Engineer: The target is the Hypp6079 protein.

Target sequence: MSKRLHRHADCLRVLSKANPKLRKAILSSVPNDLLKSICDCSHNVLSGNIRLTPGQKRGLSRHKNTLRQLSNKKIPLSRKRRTLIQKGGFLSLLLSPIISAITSLFGGRK

Starting nanobody, numbered sequentially along the chain: QVQLVESGGGLVQAEGSLRLSCLVSGDNTDLWNTGWYRQAPGKQREFVARIILFDDTEYADSVRGRFTISKDNSKKTLYLQMGSLQPEDTAVYYCRLRQGGTYWGQGTQVTVSS

The predicted pose of the binder on its target:
Amino acid sequence: MSKRLHRHADCLRVLSKANPKLRKAILSSVPNDLLKSICDCSHNVLSGNIRLTPGQKRGLSRHKNTLRQLSNKKIPLSRKRRTLIQKGGFLSLLLSPIISAITSLFGGRK
Amino acid sequence: QVQLVESGGGLVQAEGSLRLSCLVSGDNTDLWNTGWYRQAPGKQREFVARIILFDDTEYADSVRGRFTISKDNSKKTLYLQMGSLQPEDTAVYYCRLRQGGTYWGQGTQVTVSS
């Protein structure tokens, strides 16, 4: 799990639960490092770093082109921000397995 | 619980072809996060090819156009078709599965004679 993901874990958790209005407001204002953390989530899911249930895979398959875009380093971050603002309804589906993985790492330790 | 067993390695002449197989056993039906790595003597293990989510494939530049990765979900088997083999392709080839954790097979030796 990358250091960037851990650094932004609380904000990613807020985004995963945000209604559409709050989600768009957050995405419009956050720094590039947080946007890169969302791209990291797409990369980790596509690369198999995060275990997915069959339902999670089916849900994400409807957004596979957006996930590919987010993972593609050749696409400018400003375009990725626009895509997330316009098409961000899938973010809870993307972020939920990531947040569960982060929580599992800390849940067994004090 | 998850085991990977490679097969199909051997000795082959330069410009020849070989197909590697990796049987994935255990409580796992997901072959989409699987791939091949290789290690020549005295070198670090290096990426060769993988299948990621939604059937996208990725290849190392050194094998692109010569190697083809594929899978058969009904047989739980990952394949690597290797063509136009060269002596520098000589290595132990390892199958890898990544499902939150990383699993490796024991490897199969591929030797390409000039």

Analyst: All structures and binding changes here are computed predictions, not experimental observations.

Engineer: What do R50->L, F54->L and D56->E do together in the nanobody's CDR2?

Analyst: Predicted affinity falls sharply, with no reliable pose. Originally, F54 lies against the target's L46, L60, S61, K64 and L67, D56 forms a salt bridge with its R68, and R50 only grazes the target. Leucine removes the aromatic ring and glutamate lengthens the acid, but their effects can't be separated.

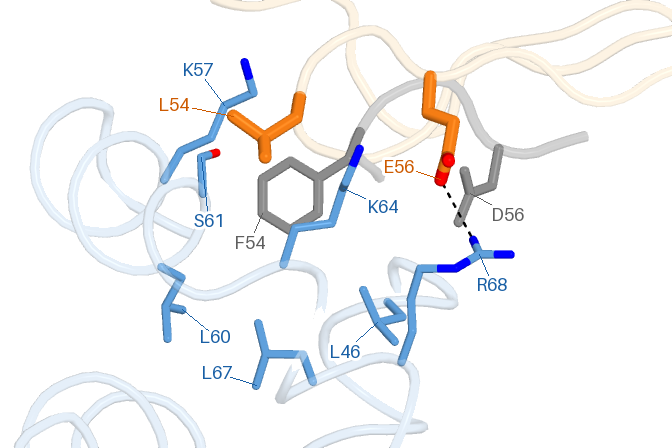
F54->L and D56->E near the target's L46, L60, K64 and R68, with old side chains gray, new ones orange and target residues blue. In every panel, a dashed line is a polar contact in that particular model; only those that persist from model to model count as bonds in the text.

Engineer: And R50->L with D56->G?

Analyst: This is also strongly disfavored by the calculation and leaves the pose uncertain. Glycine can't make the salt bridge to the target's R68, a plausible cost, though R50->L may contribute.

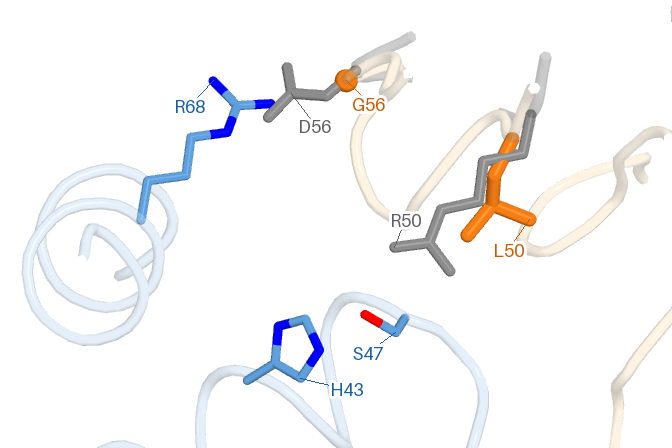
D56->G and R50->L with the target's H43, S47 and R68.

Engineer: What about F54->D and D56->Y, plus R98->Y in CDR3?

Analyst: They are predicted to weaken binding greatly, again without a dependable pose. A charge replaces the ring beside the target's leucines, the acid facing its R68 disappears, and so does the arginine that hydrogen-bonds to its N49. Any of these could matter.

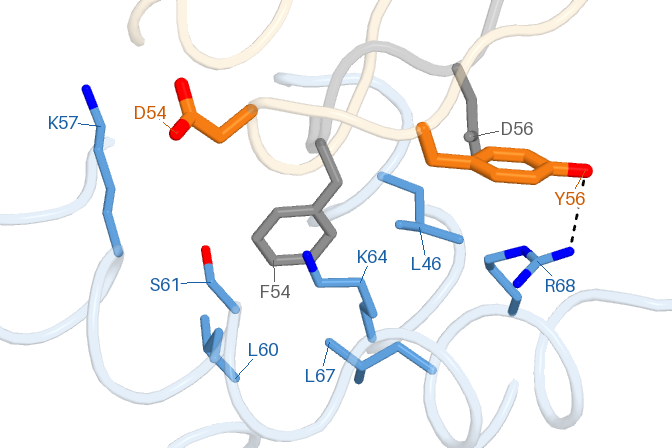
F54->D and D56->Y near the target's L46, L60, L67 and R68.

Engineer: What happens with F54->G alone?

Analyst: Predicted affinity increases, making this the best design so far. Glycine only brushes the target's S61 and K64, and the binder's L53 loses its backbone hydrogen bond to L46. CDR1 may compensate: D30 settles against the target's K57, W32 meets L52, and N33 hydrogen-bonds to the S47 backbone.

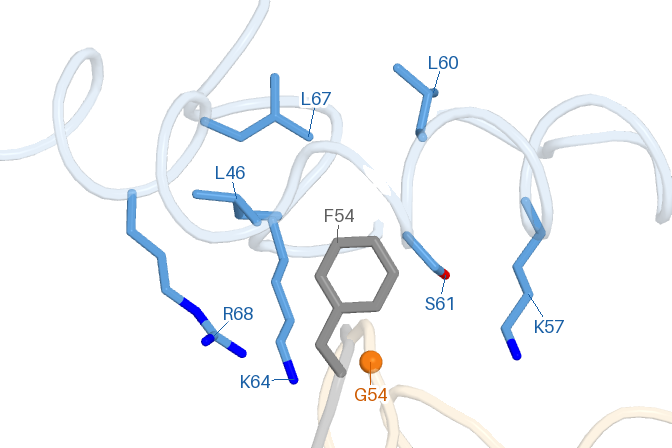
F54->G beside the target's L46, L60, S61, K64 and L67.

Engineer: Building on that, what about G54->A, D55->E and G100->A?

Analyst: Predicted affinity drops steeply, and no trustworthy pose emerges. Beforehand, G54 and D55 hardly reach the target, while G100 in CDR3 shares a backbone hydrogen bond with its G48. Replacing glycines may restrict the loops, but no single cause is isolated.

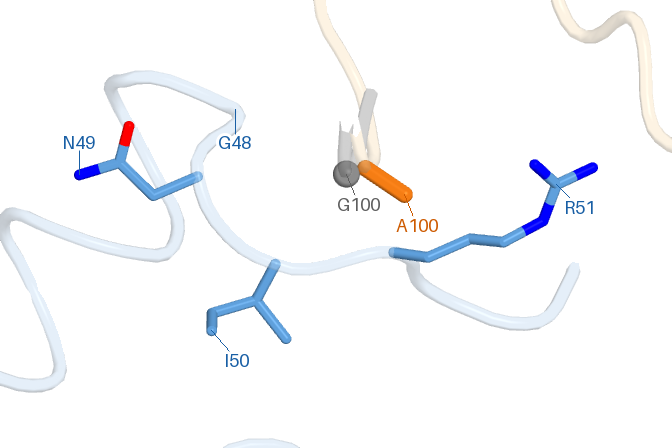
G100->A, laid onto the earlier design's pose, near the target's G48, N49, I50 and R51.

Engineer: How does Q99->N in CDR3 fare?

Analyst: It is expected to reduce affinity. Where glutamine skims the target, the shorter asparagine rests against its R51 and hydrogen-bonds to its L52 backbone. However, the binder's D30 loses its salt bridge with K57, which may offset that gain.

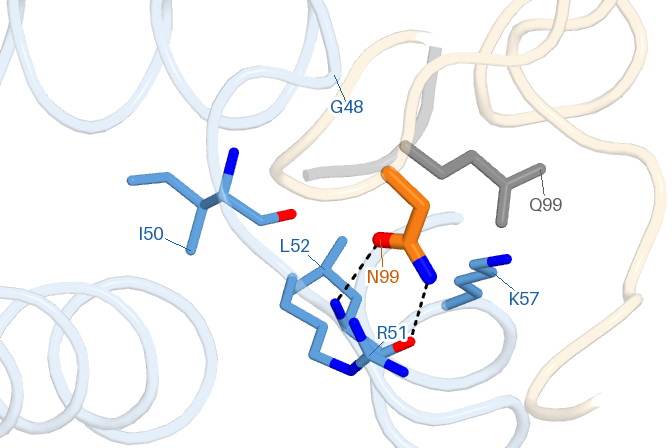
Q99->N with the target's R51, L52 and K57.

Engineer: And G100->V?

Analyst: Predicted affinity decreases. Valine keeps the backbone hydrogen bond to the target's G48 and adds contact with I50 and R51, but the binder's R98 loses its contact with G48. A branched side chain may fit this loop less comfortably.

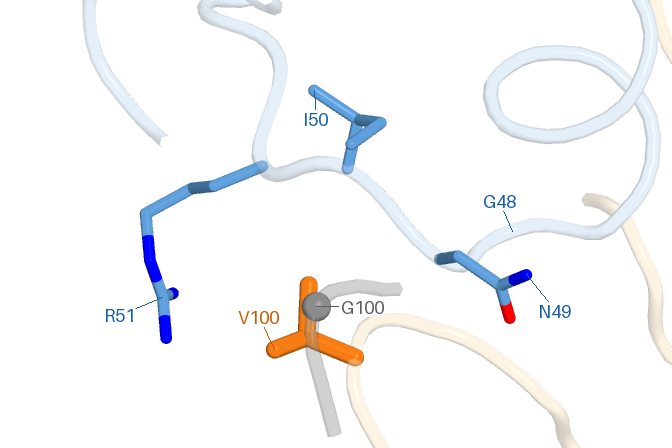
G100->V beside the target's G48, I50 and R51.

Engineer: What about I52->V and G54->T in CDR2, with R98->L?

Analyst: The calculation heavily disfavors them and finds no convincing pose. I52 and G54 have only faint contacts to lose, whereas R98 hydrogen-bonds to the target's N49 and S47 backbone. Leucine's side chain can't do that, a possible but unproven cause.

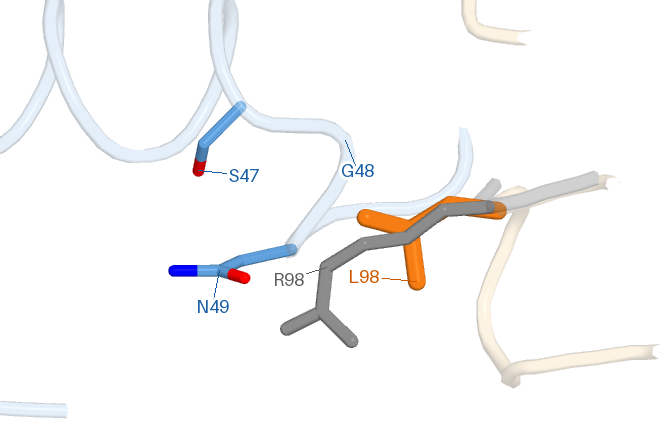
R98->L, laid onto the earlier design's pose, near the target's S47, G48 and N49.

Engineer: And I52->L with R98->K?

Analyst: The pair is predicted to strengthen binding and becomes the best design so far. Lysine gives up the bond to the target's S47 but keeps the G48 contact and N49 hydrogen bond. The binder's L52, like isoleucine, just grazes R68. Elsewhere, W32 reaches the target's G48, and the G54 backbone bonds to K64. Neither mutation can take sole credit.

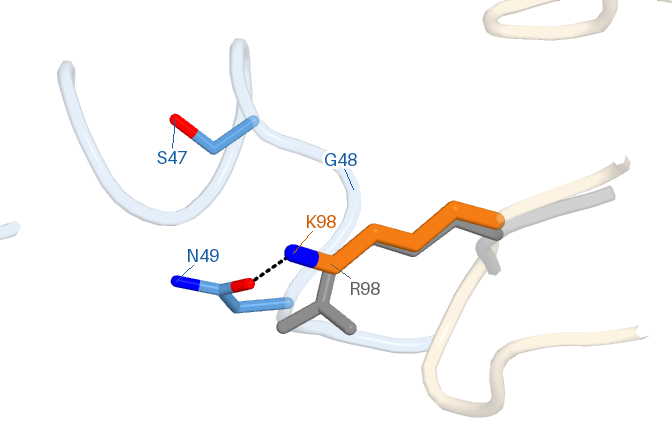
R98->K with the target's S47, G48 and N49.

Engineer: From there, what does N33->V in CDR1 do?

Analyst: Predicted affinity falls markedly. Valine lies against the target's S47 and G48 but can't supply asparagine's side-chain hydrogen bond to the S47 backbone. The binder also loses D30's salt bridge, W32's contact with G48 and L53's with K57, suggesting a wider disturbance.

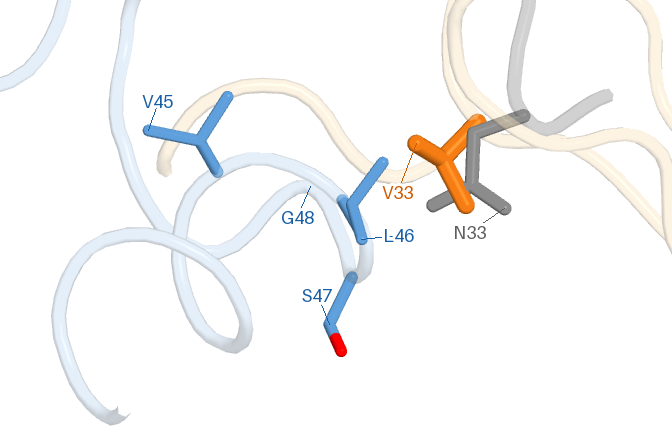
N33->V beside the target's S47 and G48.

Engineer: What if N33->V comes with Q99->N?

Analyst: That is expected to reduce affinity greatly too. N99 meets the target's R51 and bonds to its L52 backbone, but V33 again forfeits the S47 hydrogen bond, and the binder's L53 leaves L60. The CDR3 gain appears insufficient here.

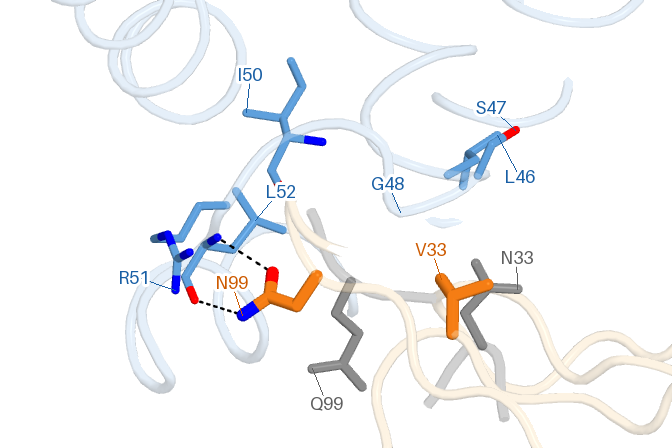
N33->V and Q99->N with the target's S47, G48, R51 and L52.

Engineer: How about N28->D and W32->Y in CDR1, with T57->K in CDR2?

Analyst: Predicted affinity decreases substantially. D28 gains a salt bridge with the target's K57 while D30 loses its own. The smaller Y32 ring still touches the target's L52 and K57 but misses G48, and the binder's L53 loses L46 and S61. Binder position 57 makes no lasting contact either way. The lost packing may explain the drop.

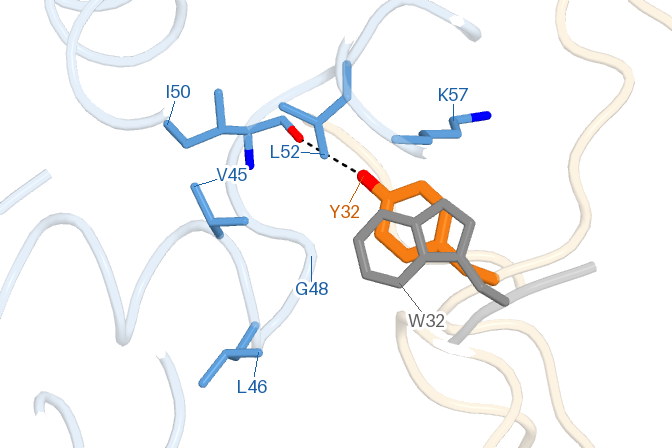
W32->Y near the target's G48, L52 and K57.

Engineer: What about restoring the ring with G54->F?

Analyst: It is predicted to weaken binding considerably. Phenylalanine again covers the target's L46, L60, S61, K64 and L67, but glycine's backbone bond to K64 goes. The binder's L53 shifts from L60 and S61 toward V45 and L52, and D30 loses packing with K57. The ring may disturb its neighbors in this setting.

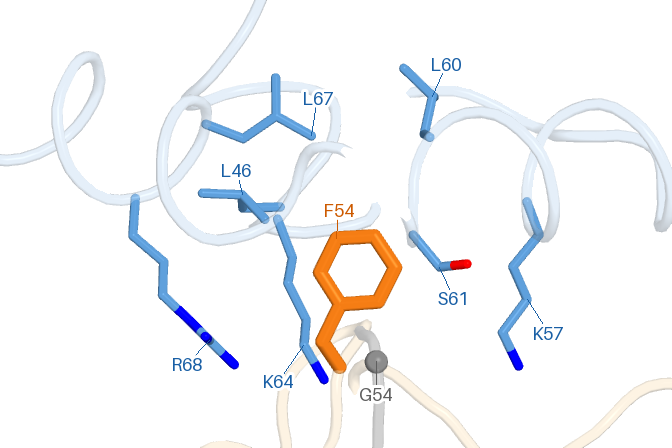
G54->F with the target's L46, L60, S61, K64 and L67.

Engineer: And N33->V, G54->F and Q99->N together?

Analyst: Predicted affinity rises, so this is now the best design so far. The pose shifts. V33 trades the hydrogen bond for packing against the target's S47 and G48, and N99 engages R51 and the L52 backbone. F54 now reaches K57 and bonds to R68 through its backbone. The binder's L53 regains its backbone bond to L46, and W32 meets P54. Each mutation was disfavored alone, Q99->N on an earlier design, so they seem to depend on one another.

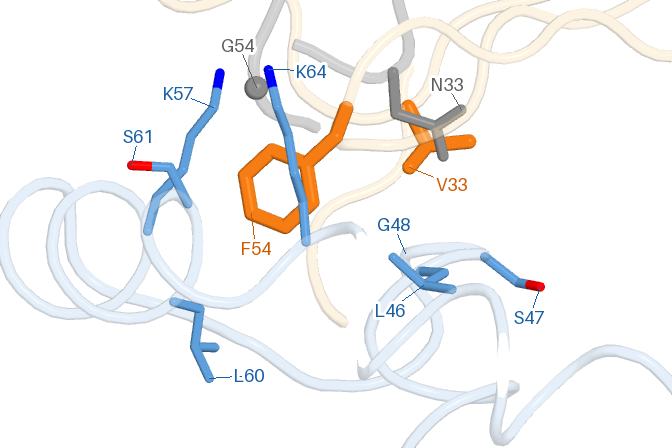
G54->F and N33->V near the target's L46, S47, G48, K57 and L60.

Engineer: From that design, what about V33->N and N99->Q, plus T34->M in CDR1?

Analyst: Predicted affinity falls a long way. N33 touches the target's S47 and G48 without recovering its hydrogen bond, and Q99 loses the bond to the L52 backbone. Position 34 has no stable contact with either side chain. W32 also leaves the target's P54, and F54 leaves K57. This fits the proposed interdependence, though methionine could contribute.

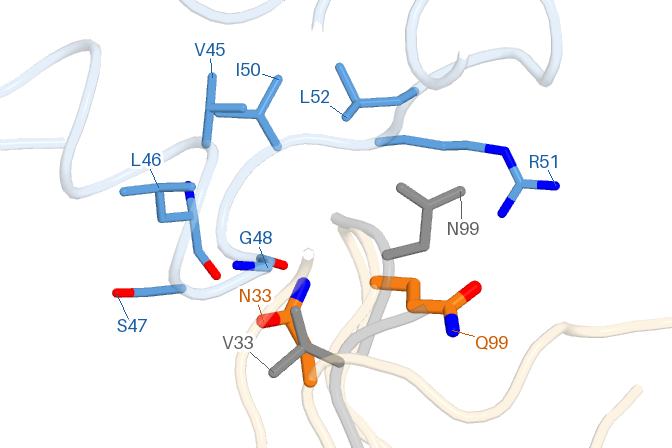
V33->N and N99->Q with the target's S47, G48, R51 and L52.

Engineer: And V33->I, N99->H and G100->L?

Analyst: They are disfavored by the calculation. I33 keeps the target's G48 but loses S47, H99 makes no persistent contact, and L100's backbone bonds to R51 instead of G48. D30's salt bridge goes too. The larger side chains may collectively fit this target loop less well.

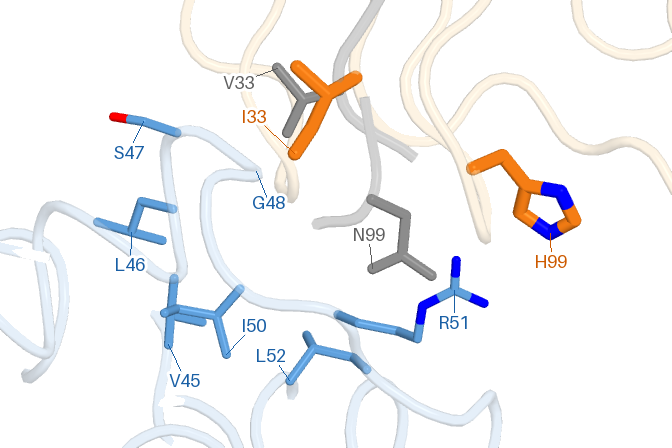
V33->I and N99->H near the target's S47, G48, R51 and L52.

Engineer: What about D30->R with N99->Y?

Analyst: Predicted affinity is essentially unchanged, so the best design so far stays. Arginine gives up the salt bridge to the target's K57 and only brushes P54. Y99 preserves the R51 contact and L52 backbone bond, and the binder's N28 gains a backbone bond to R51. Either the salt bridge is dispensable here or its loss is offset.

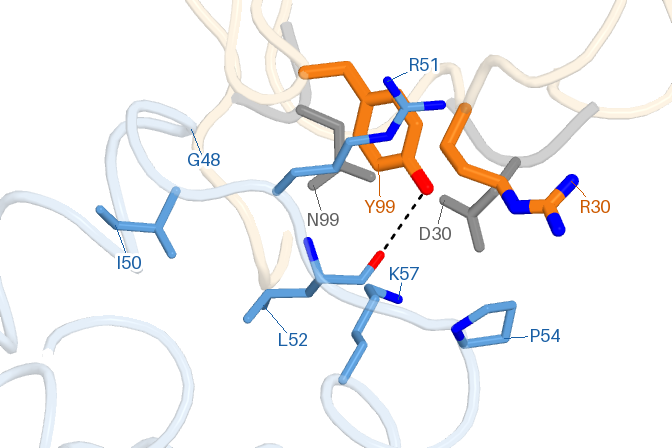
N99->Y and D30->R with the target's R51, L52, P54 and K57.

Engineer: And L53->V in CDR2?

Analyst: It is expected to reduce affinity. Valine keeps the backbone bond to the target's L46 and touches L46 and K57, but no longer reaches V45. D30's salt bridge and W32's contact with P54 also vanish. Leucine's extra length probably helps seat the binder.

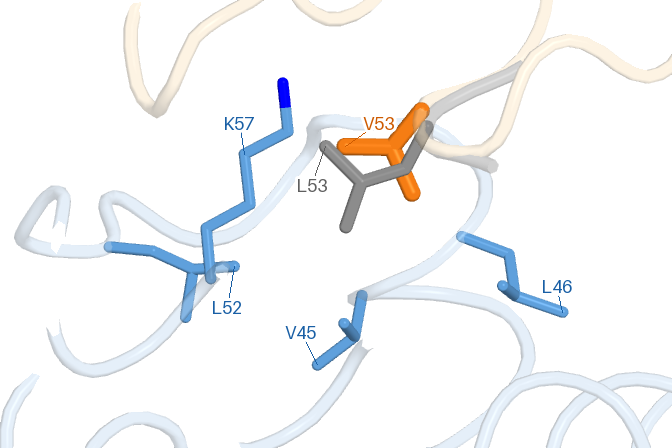
L53->V beside the target's V45, L46 and K57.

Engineer: Which design comes out best overall?

Analyst: The one carrying N33->V, I52->L, R98->K and Q99->N, with F54 restored. Its predicted affinity is far above the starting design's, and its modelled interface is confident.

Final sequence: QVQLVESGGGLVQAEGSLRLSCLVSGDNTDLWVTGWYRQAPGKQREFVARILLFDDTEYADSVRGRFTISKDNSKKTLYLQMGSLQPEDTAVYYCRLKNGGTYWGQGTQVTVSS

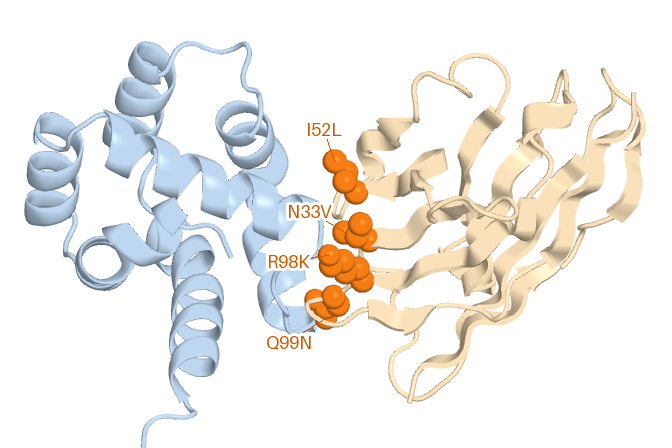
The final complex, with the target pale blue, the binder pale orange and side chains that differ from the start as orange spheres.

Engineer: So what does this target want from a binder?

Analyst: The predictions favor nonpolar packing ringed by hydrogen bonds. In CDR2, that means leucine at 53 against the target's V45 and L46, and phenylalanine at 54 against L46 and L60, provided V33 and N99 accompany it. With N33 and Q99, glycine at 54 does better. D56 pairs with the target's R68, and every design replacing it fares poorly, though always alongside other mutations.

In CDR1, W32 covers the target's L52, P54 and K57, and compact V33 fits against S47 and G48. D30 pairs with K57 but may be replaceable. In CDR3, the favored features are a long hydrogen-bond donor at 98 for the target's N49, a side chain at 99 that bonds to its L52 backbone, and glycine at 100 beside G48.

The predictions argue against shortening L53, enlarging G100 or changing positions 33, 54 and 99 without regard to one another, since added local contacts often come with losses elsewhere.